# Fitting an antibody to a cold-shock protein

The surface this antibody covers on its target, a cold-shock protein, is a stretch of beta strands and adjoining loops, where exposed aromatic rings lie beside aspartates and glutamates.

Target sequence: MAKGTVDFFHERKGYGFIATDDADDDVFFHMEDIEGPDLEEGQDVEFDIDDAPKGPRASNLSRQ

Starting antibody Fv: VH: QVQLVQSGAEVKKPGASVKVSCKASGYTFGKSQMHWVRQAPGQGLEWMGYISGPMDYTKYAQNFQDRVTMTRDTSISTAYMELSRLRSDDTAVYYCARTIKISGGRRVIAYWGQGTTVTVSS VL: DIVMSQSPSSLSASVGDRVTITCKSSQSLSGSSSGRNRLAWYQQKPGKSPKLLIYWASTRQSGVPDRFSGSGSGTDFTLTISSLQPEDFATYYCQQYYSGYTFGQGTKLEIK

Predicted starting complex, target first:
């Protein structure tokens, strides 16, 4: 599992980006990818990185 | 070596708009965040917002939300900040600034342009 | 937005003095898992762009002299210069990067 921090979260549109050492690009997430408690900017998280057409995307995303 | 070179000084009248450019070199532009920070004469640093790649998402400080637009053109490694409906208290030096990733995947502002003086006067 | 407040607004000191500058945030800057604080310190000399000194509240950026140190956690942070040098007379800013990137109002350090 990768580790990172929620760097940006647009709560109304339901998407955000994770900054991580485990990828060069910020990792996109949608609120639907969140498992367990909700997230906010600054939250430490763990997740899997999936390759997607628009860049890396998080799955199994949860608070660390 | 990272370099951020900004466009030249501007003099504007109240009610006009200004668009400042920031040309970057020495790093991969399309995947980084570019921040804009201003400093009025004799005053402190005021963060205005950022644009981040590759999807060009933006976050603006609340005070600028309705007047600022940040864009970029990755083909020429240039970021832009446009501030509309200028007033005299927008007179300031405007900096572009770029973050680096630090340990733990987080970002901190580390590289700054030389600044662009914008003077708003009648 | 997270509000950052610095104290004092200005400070006069002599070469060789130990000086401290404080910074308070309107909410905790600590991450829940790491315990590390998303706070940076910058130095700015007249007519120049700011220079990053410290990040993670206490980690010196490469090339920054050992006399600069940062401490604190949660909402209360301190920048210390252990033996003031002539080139250290400048304005210092704290800056949070927990959510957004807001700066303190600055502390001007002047020669006495």
């Amino acid at each position: 599992m990768a580790k990172g921090t929620v760097d940006f979260f647009h709560e109304r549109k339901g998407y955000g980006f994770i900054a991580t050492d485990d990828a060069d690009d910020d990792v996109f997430f949608h609120m639907e990818d969140i498992e367990g408690p909700d997230l906010e900017e600054g939250q430490d998280v763990e997740f899997d990185i999936d390759d997607a057409p628009k860049g890396p995307r998080a799955s199994n995303l949860s608070r660390q | 070596q990272v370099q951020l070179v900004q466009s030249g000084a501007e003099v504007k009248k109240p009610g006009a708009s200004v668009k400042v450019s920031c040309k970057a070199s020495g790093y991969t532009f399309g995947k980084s965040q570019m921040h804009w920070v201003r400093q009025a004469p004799g005053q402190g640093l005021e963060w205005m917002g950022y644009i981040s790649g590759p999807m060009d998402y933006t976050k603006y400080a609340q005070n600028f939300q309705d007047r600022v637009t940040m864009t970029r053109d990755t083909s020429i490694s240039t970021a832009y900040m446009e501030l509309s409906r200028l007033r005299s208290d927008d007179t300031a030096v405007y900096y572009c600034a770029r973050t680096i990733k630090i340990s733990g995947g987080r970002r901190v502002i580390a590289y700054w342009g030389q600044g662009t003086t914008v003077t708003v006067s009648s | 937005d997270i509000v950052m407040s610095q104290s004092p607004s200005s400070l006069s000191a002599s070469v060789g003095d130990r000086v401290t500058i404080t910074c308070k945030s309107s909410q905790s800057l600590s991450g829940s898992s790491s315990g590390r604080n998303r706070l940076a310190w910058y130095q700015q000399k007249p007519g120049k762009s700011p220079k990053l000194l410290i990040y993670w509240a206490s980690t010196r950026q490469s090339g920054v002299p050992d006399r600069f140190s940062g401490s604190g956690s949660g909402t209360d942070f301190t920048l210390t210069i252990s033996s003031l040098q002539p080139e250290d007379f400048a304005t210092y800013y704290c800056q949070q990067y927990y959510s957004g990137y807001t700066f303190g109002q600055g502390t001007k350090l002047e020669i006495k």

All structures and outcomes here are computed, and none has been confirmed by experiment. Antibody residues are marked HC (heavy chain) or LC (light chain) and numbered sequentially along each chain; unmarked residues belong to the target. Each variant is made from, and compared with, the best design so far, called the incumbent.

## HC P54->I and LC G31->Y

Does the antibody bind better with HC P54->I and LC G31->Y? No, it is predicted to bind worse.

HC P54 in CDR-H2 has no steady target contact, and LC G31 in CDR-L1 only grazes D44. The variant cannot be placed reliably on the target. Replacing proline and glycine may reshape these loops, though neither mutation can be singled out.

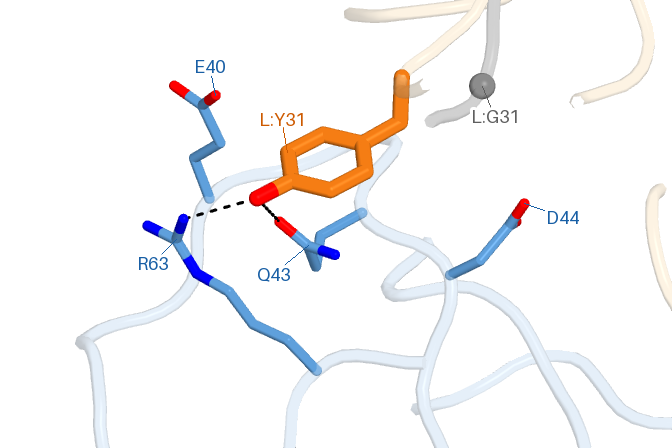
LC G31->Y near E40, Q43, D44 and R63, with the old side chain gray, the new one orange and target residues blue. Each close-up shows one of several predicted models, with close polar atoms joined by dashes; the text counts only contacts that most of the models share.

## HC Y50->S

Will HC Y50->S let the antibody engage more strongly? No, less strongly, by prediction.

This CDR-H2 tyrosine only brushes D7 and F8, yet with serine the docking becomes uncertain. The large ring may support neighboring antibody residues in a way a small hydroxyl side chain cannot.

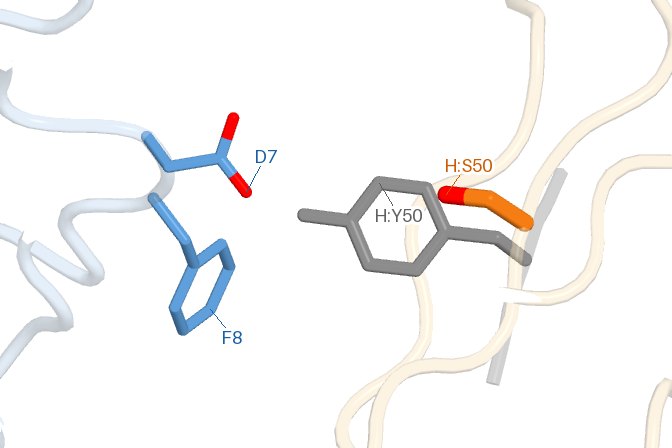
HC Y50->S beside D7 and F8.

## LC Y98->D

Is LC Y98->D something I'd regret ordering? Probably; predicted binding gets worse.

LC Y98 in CDR-L3 rests against G42, and the aspartate variant has no dependable placement. Glycine leaves backbone exposed for a ring to cover, so aspartate probably gives up that fit while bringing negative charge near E40 and E41.

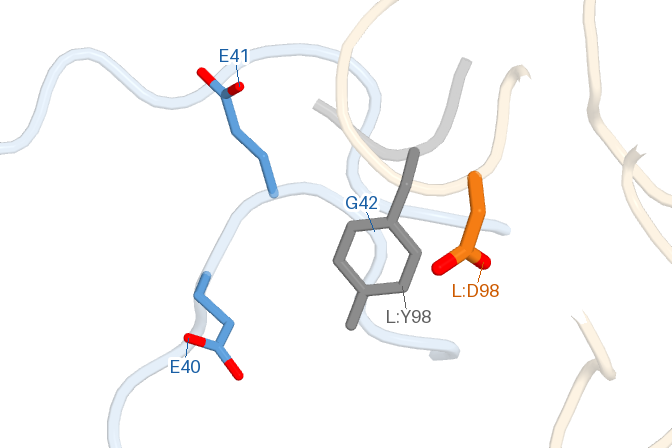
LC Y98->D beside E40, E41 and G42.

## HC Y57->R and LC S99->K

If I introduce HC Y57->R and LC S99->K, does binding go down? No, it is predicted to go up, and both mutations carry forward.

In CDR-H2, HC Y57 lies against F8 and F17 and hydrogen-bonds to D26. Arginine keeps the ring contacts and forms salt bridges with D7 and D26, suiting a patch both aromatic and acidic. In CDR-L3, LC K99 trades serine's hydrogen bond to E41 for a salt bridge with E40. This variant alone cannot divide the credit.

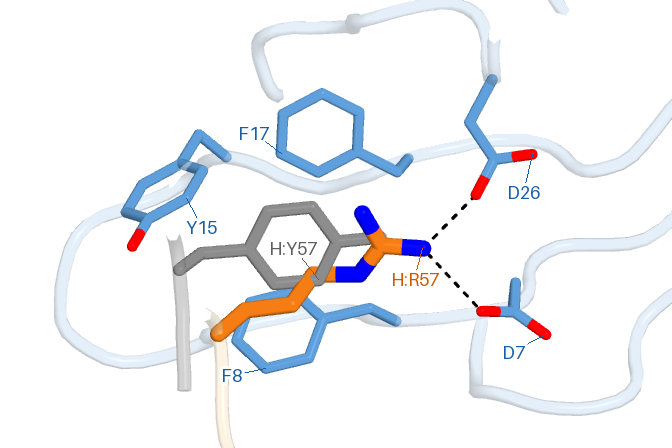
HC Y57->R among D7, F8, Y15, F17 and D26.

## HC R57->Y

How does HC R57->Y look for binding? Poor; modelled binding deteriorates.

The restored tyrosine touches F8 and H10, without arginine's salt bridges or its contact with F17. Because LC K99 stays in place, this reversal shows that HC R57 itself contributes, plausibly by pairing charge with ring contact.

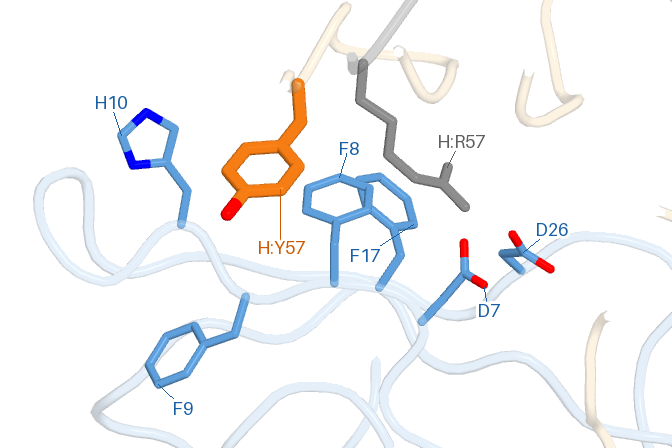
HC R57->Y among D7, F8, H10, F17 and D26.

## HC R107->K

Does the antibody bind better with HC R107->K? Yes, far better in the prediction, and this becomes the incumbent.

Either side chain at this CDR-H3 position bridges to D7 and D26, so the differences lie nearby. HC G104 gains a backbone hydrogen bond with T20, HC R106 a salt bridge with D7, and LC R38 a hydrogen bond to T5. HC Q33 and HC R57 lose their bonds to D7. The slimmer lysine may let the loop settle better while keeping its charge.

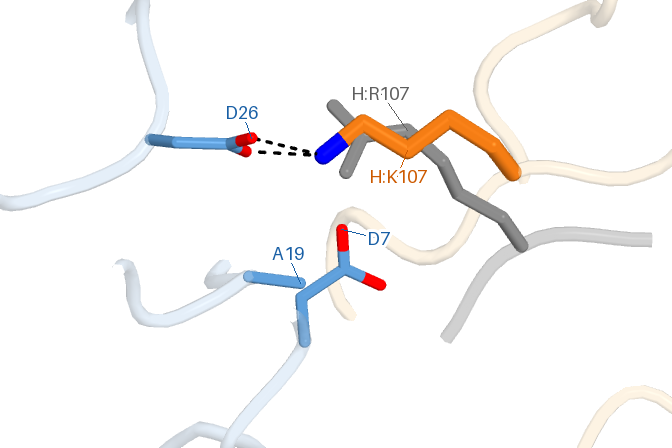
HC R107->K beside D7, A19 and D26.

## HC P54->I and HC K101->Y

Will HC P54->I with HC K101->Y strengthen engagement? No, it is expected to be far weaker.

In the incumbent, HC P54 leans on F17, and HC K101 in CDR-H3 hydrogen-bonds to the D24 backbone. No trustworthy complex emerges for the variant. An altered CDR-H2 turn or the loss of an amine beside an acidic loop could be responsible.

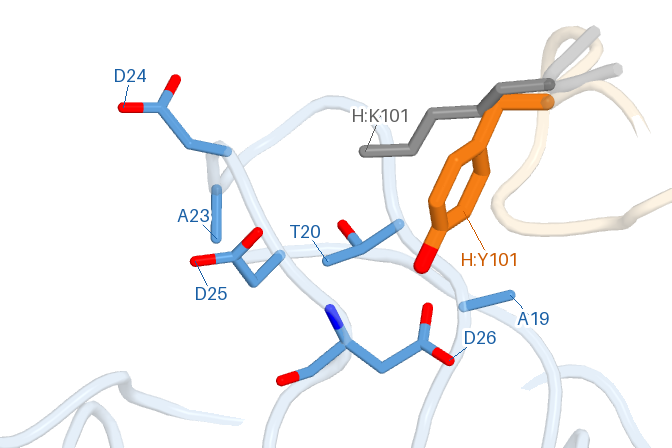
HC K101->Y near T20, A23, D24 and D25, with the variant laid onto the earlier design's pose.

## HC K107->L

Would I regret ordering HC K107->L? Probably; computed binding gets far worse.

Leucine cannot make lysine's salt bridges with D7 and D26, and the antibody's position becomes uncertain. Since arginine and lysine both reach these carboxylates, the site appears to need positive charge, with lysine the better fit.

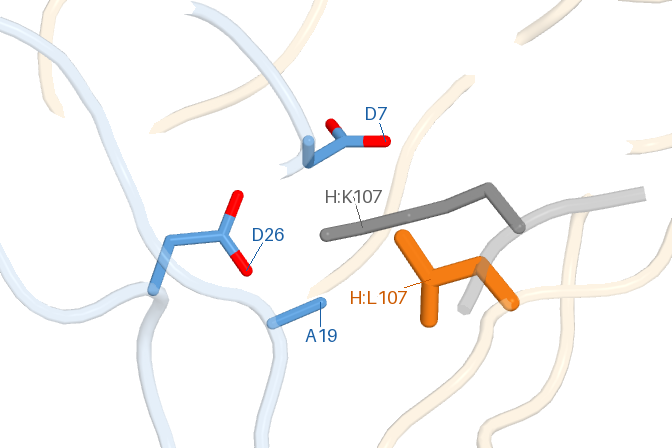
HC K107->L beside D7, A19 and D26.

## HC K31->I and HC Y50->R

If I introduce HC K31->I and HC Y50->R, does binding go down? Yes, predicted binding drops sharply.

In CDR-H1, isoleucine touches D24 and D25 but forfeits lysine's salt bridge with D25. HC R50 gains a salt bridge with E41 and a hydrogen bond to the D7 backbone, while the bonds from HC G104 to T20 and HC R106 to D7 disappear. The new contacts may come at the expense of a better arrangement, though either mutation could be the cause.

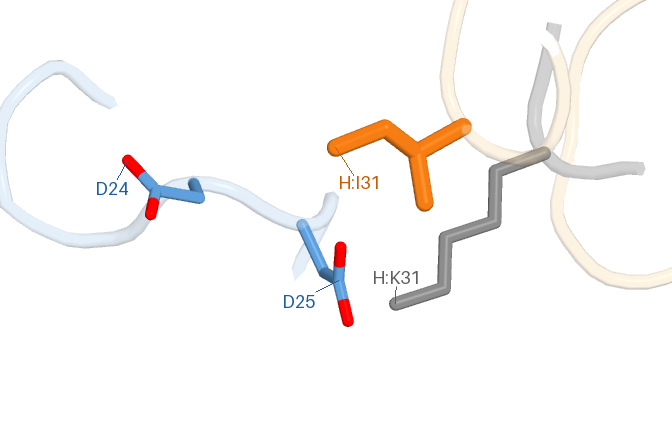
HC K31->I beside D24 and D25.

## HC I102->N

How does HC I102->N look for binding? Very poor; modelled binding falls steeply.

HC I102 in CDR-H3 makes only glancing contact with D21, yet the asparagine variant finds no convincing placement. Target contacts do not explain this; the hydrophobic side chain may help hold the loop's shape.

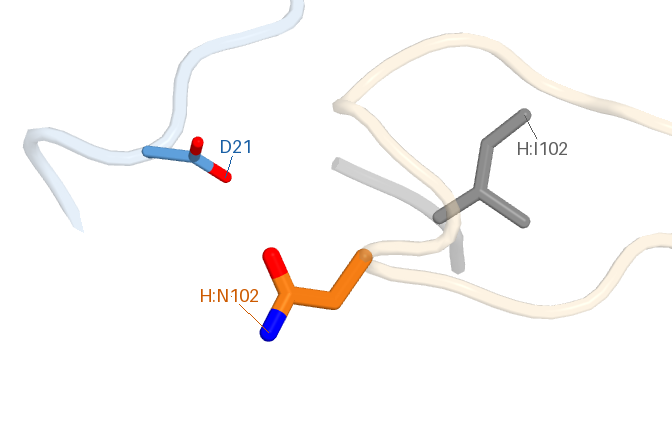
HC I102->N near D21, with the variant laid onto the earlier design's pose.

## LC Y97->F

Does the antibody bind better with LC Y97->F? Yes, it is predicted to, and the mutation is kept.

Neither ring at this CDR-L3 position steadily touches the target. With the hydroxyl gone, LC S33 gains a hydrogen bond to Q64 and LC R38 loses its bond to T5. The benefit is presumably indirect, perhaps through packing within the antibody.

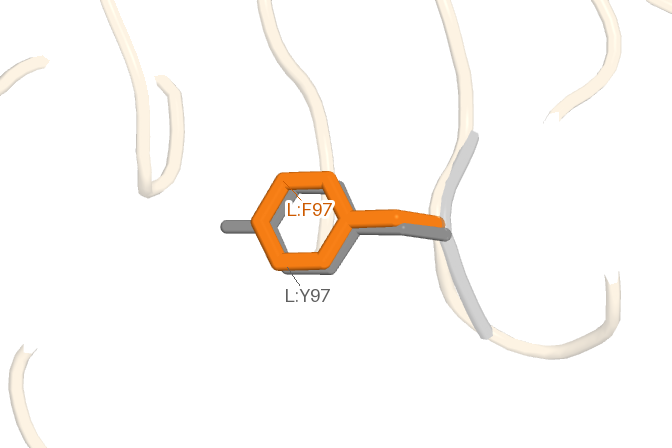
LC Y97->F, with no target residue close enough to be drawn.

## LC S33->D

Will LC S33->D let the antibody engage more strongly? No, about as strongly by prediction, so the incumbent stays.

LC S33 in CDR-L1 hydrogen-bonds to Q64 and, through its backbone, to D44. Aspartate holds no steady contact, which suggests these bonds contribute little.

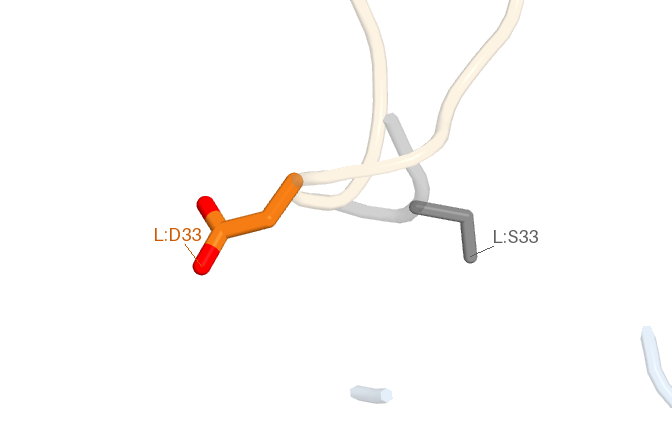
LC S33->D, with the old binder laid onto the new pose and no target residue close enough to be drawn.

## HC R57->N and LC S33->M

Would I regret ordering HC R57->N with LC S33->M? Probably; predicted binding gets much worse.

Asparagine touches F8 and hydrogen-bonds to Y15, but loses arginine's hold on F17 and D26. LC M33 rests against Q64 without serine's hydrogen bonds. The earlier tyrosine reversal makes the loss of HC R57 the likelier cause, although methionine is not cleared.

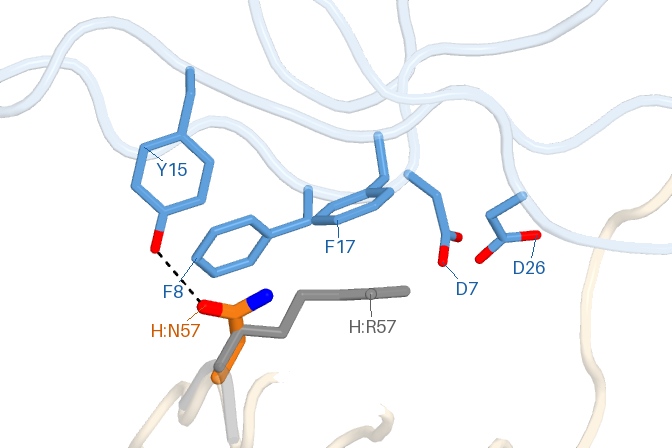
HC R57->N among D7, F8, Y15, F17 and D26.

## HC K31->F and HC K101->P

If I introduce HC K31->F and HC K101->P, does binding go down? Yes, computed binding drops a long way.

The mutations remove the amines that bond to D25 and the D24 backbone, and the complex is no longer modelled with confidence. This acidic loop probably favors positive partners, though proline might also distort CDR-H3.

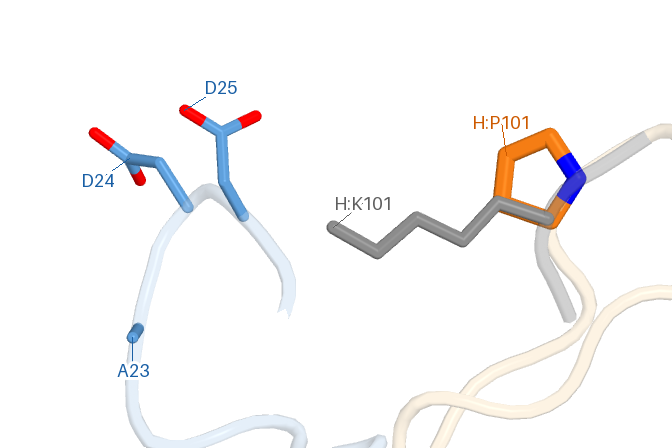
HC K101->P near A23, D24 and D25, with the variant laid onto the earlier design's pose.

## HC G105->Y and LC S33->M

How do HC G105->Y and LC S33->M look for binding? Poor; predicted binding deteriorates greatly.

HC G105 in CDR-H3 bonds to D21 through its backbone. Tyrosine instead spreads over K3, G4, T20 and D21, while the bonds from HC G104 to T20 and HC K101 to D24 vanish. LC M33 scarcely reaches Q64. Bulk may displace a closely fitted loop, but neither mutation is tested alone.

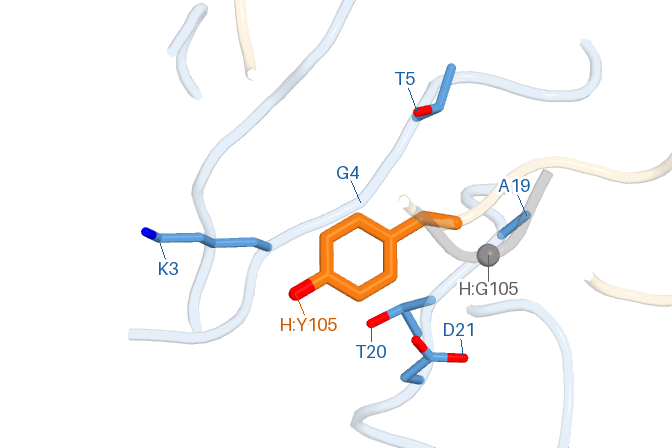
HC G105->Y near K3, G4, T20 and D21, with the old binder laid onto the new pose.

## HC R106->M and LC K99->S

Does the antibody bind better with HC R106->M and LC K99->S? Yes, better by prediction, and both join the incumbent.

In CDR-H3, methionine keeps arginine's contact with T5 but gives up the salt bridge with D7, which HC K107 still serves. LC S99 hydrogen-bonds to E41, where lysine was only resting against it. Elsewhere, HC M55 reaches F28, and LC S32 bonds to Q43 and the D44 backbone. A flexible nonpolar chain may suit threonine's methyl group, but the gain belongs to the pair.

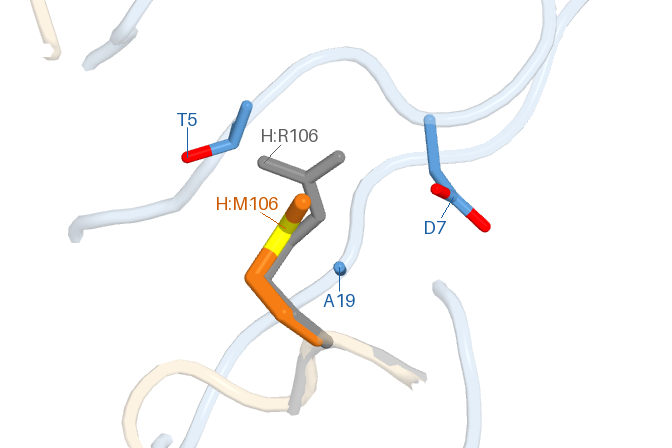
HC R106->M beside T5, D7 and A19.

## HC K101->R

Will HC K101->R let the antibody engage more strongly? No, predicted binding is about the same, and lysine stays.

Arginine extends lysine's hydrogen bonding from the D24 backbone to those of T20 and A23, while HC K31 loses its salt bridge with D25. The gains and the loss may cancel.

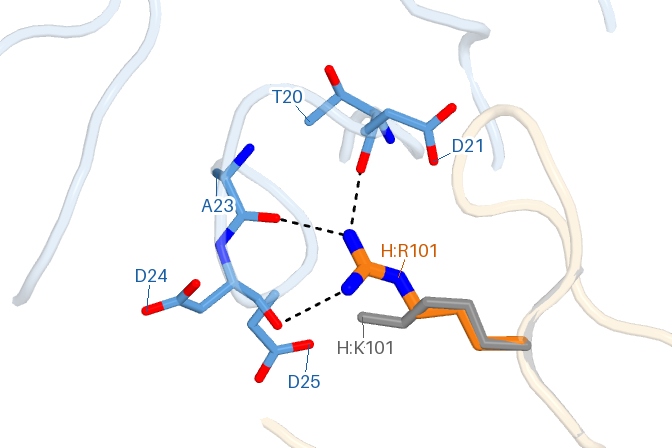
HC K101->R among T20, D21, A23, D24 and D25.

## What this target wants from a binder

The best design carries HC Y57->R, HC R106->M, HC R107->K and LC Y97->F, with LC S99 restored. Its interface is modelled with confidence, and it is predicted to bind far better than the start.

Final sequence: VH: QVQLVQSGAEVKKPGASVKVSCKASGYTFGKSQMHWVRQAPGQGLEWMGYISGPMDRTKYAQNFQDRVTMTRDTSISTAYMELSRLRSDDTAVYYCARTIKISGGMKVIAYWGQGTTVTVSS VL: DIVMSQSPSSLSASVGDRVTITCKSSQSLSGSSSGRNRLAWYQQKPGKSPKLLIYWASTRQSGVPDRFSGSGSGTDFTLTISSLQPEDFATYYCQQFYSGYTFGQGTKLEIK

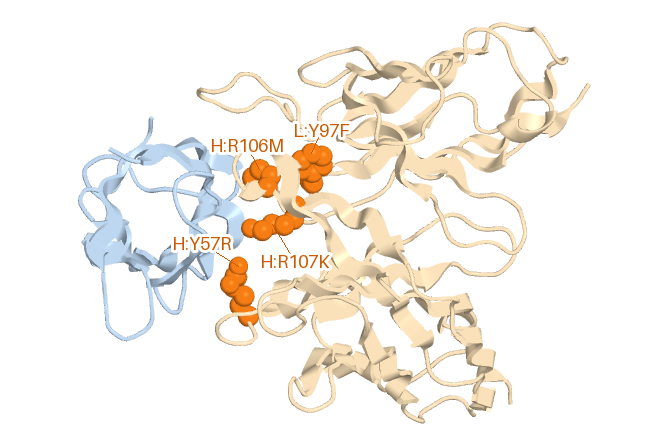
The whole final complex, with the target pale blue, the binder pale orange and side chains that differ from the start as orange spheres.

The predictions favor well-placed positive charge: lysine at HC 107 facing D7 and D26, and arginine at HC 57 spanning F8, F17 and D26. Beside D24 and D25, they support keeping HC K31 and either lysine or arginine at HC 101, although the losses there come from paired mutations. Charge is not needed everywhere, since methionine at HC 106 and serine at LC 99 together outperform their basic counterparts.

Around these charges, the favored design covers the aromatic patch with HC P54 and HC M55, lays LC Y98 over G42, and keeps HC G104 and HC G105 small, with their backbones bonding to the T20 and D21 stretch. Phenylalanine is preferred over tyrosine at LC 97.

The predictions argue against leucine at HC 107, aspartate at LC 98 and, less certainly, bulk at HC 105. They also warn against treating light contact as freedom to mutate: HC Y50 and HC I102 hardly meet the target, yet the small polar replacement tried at each weakens predicted binding.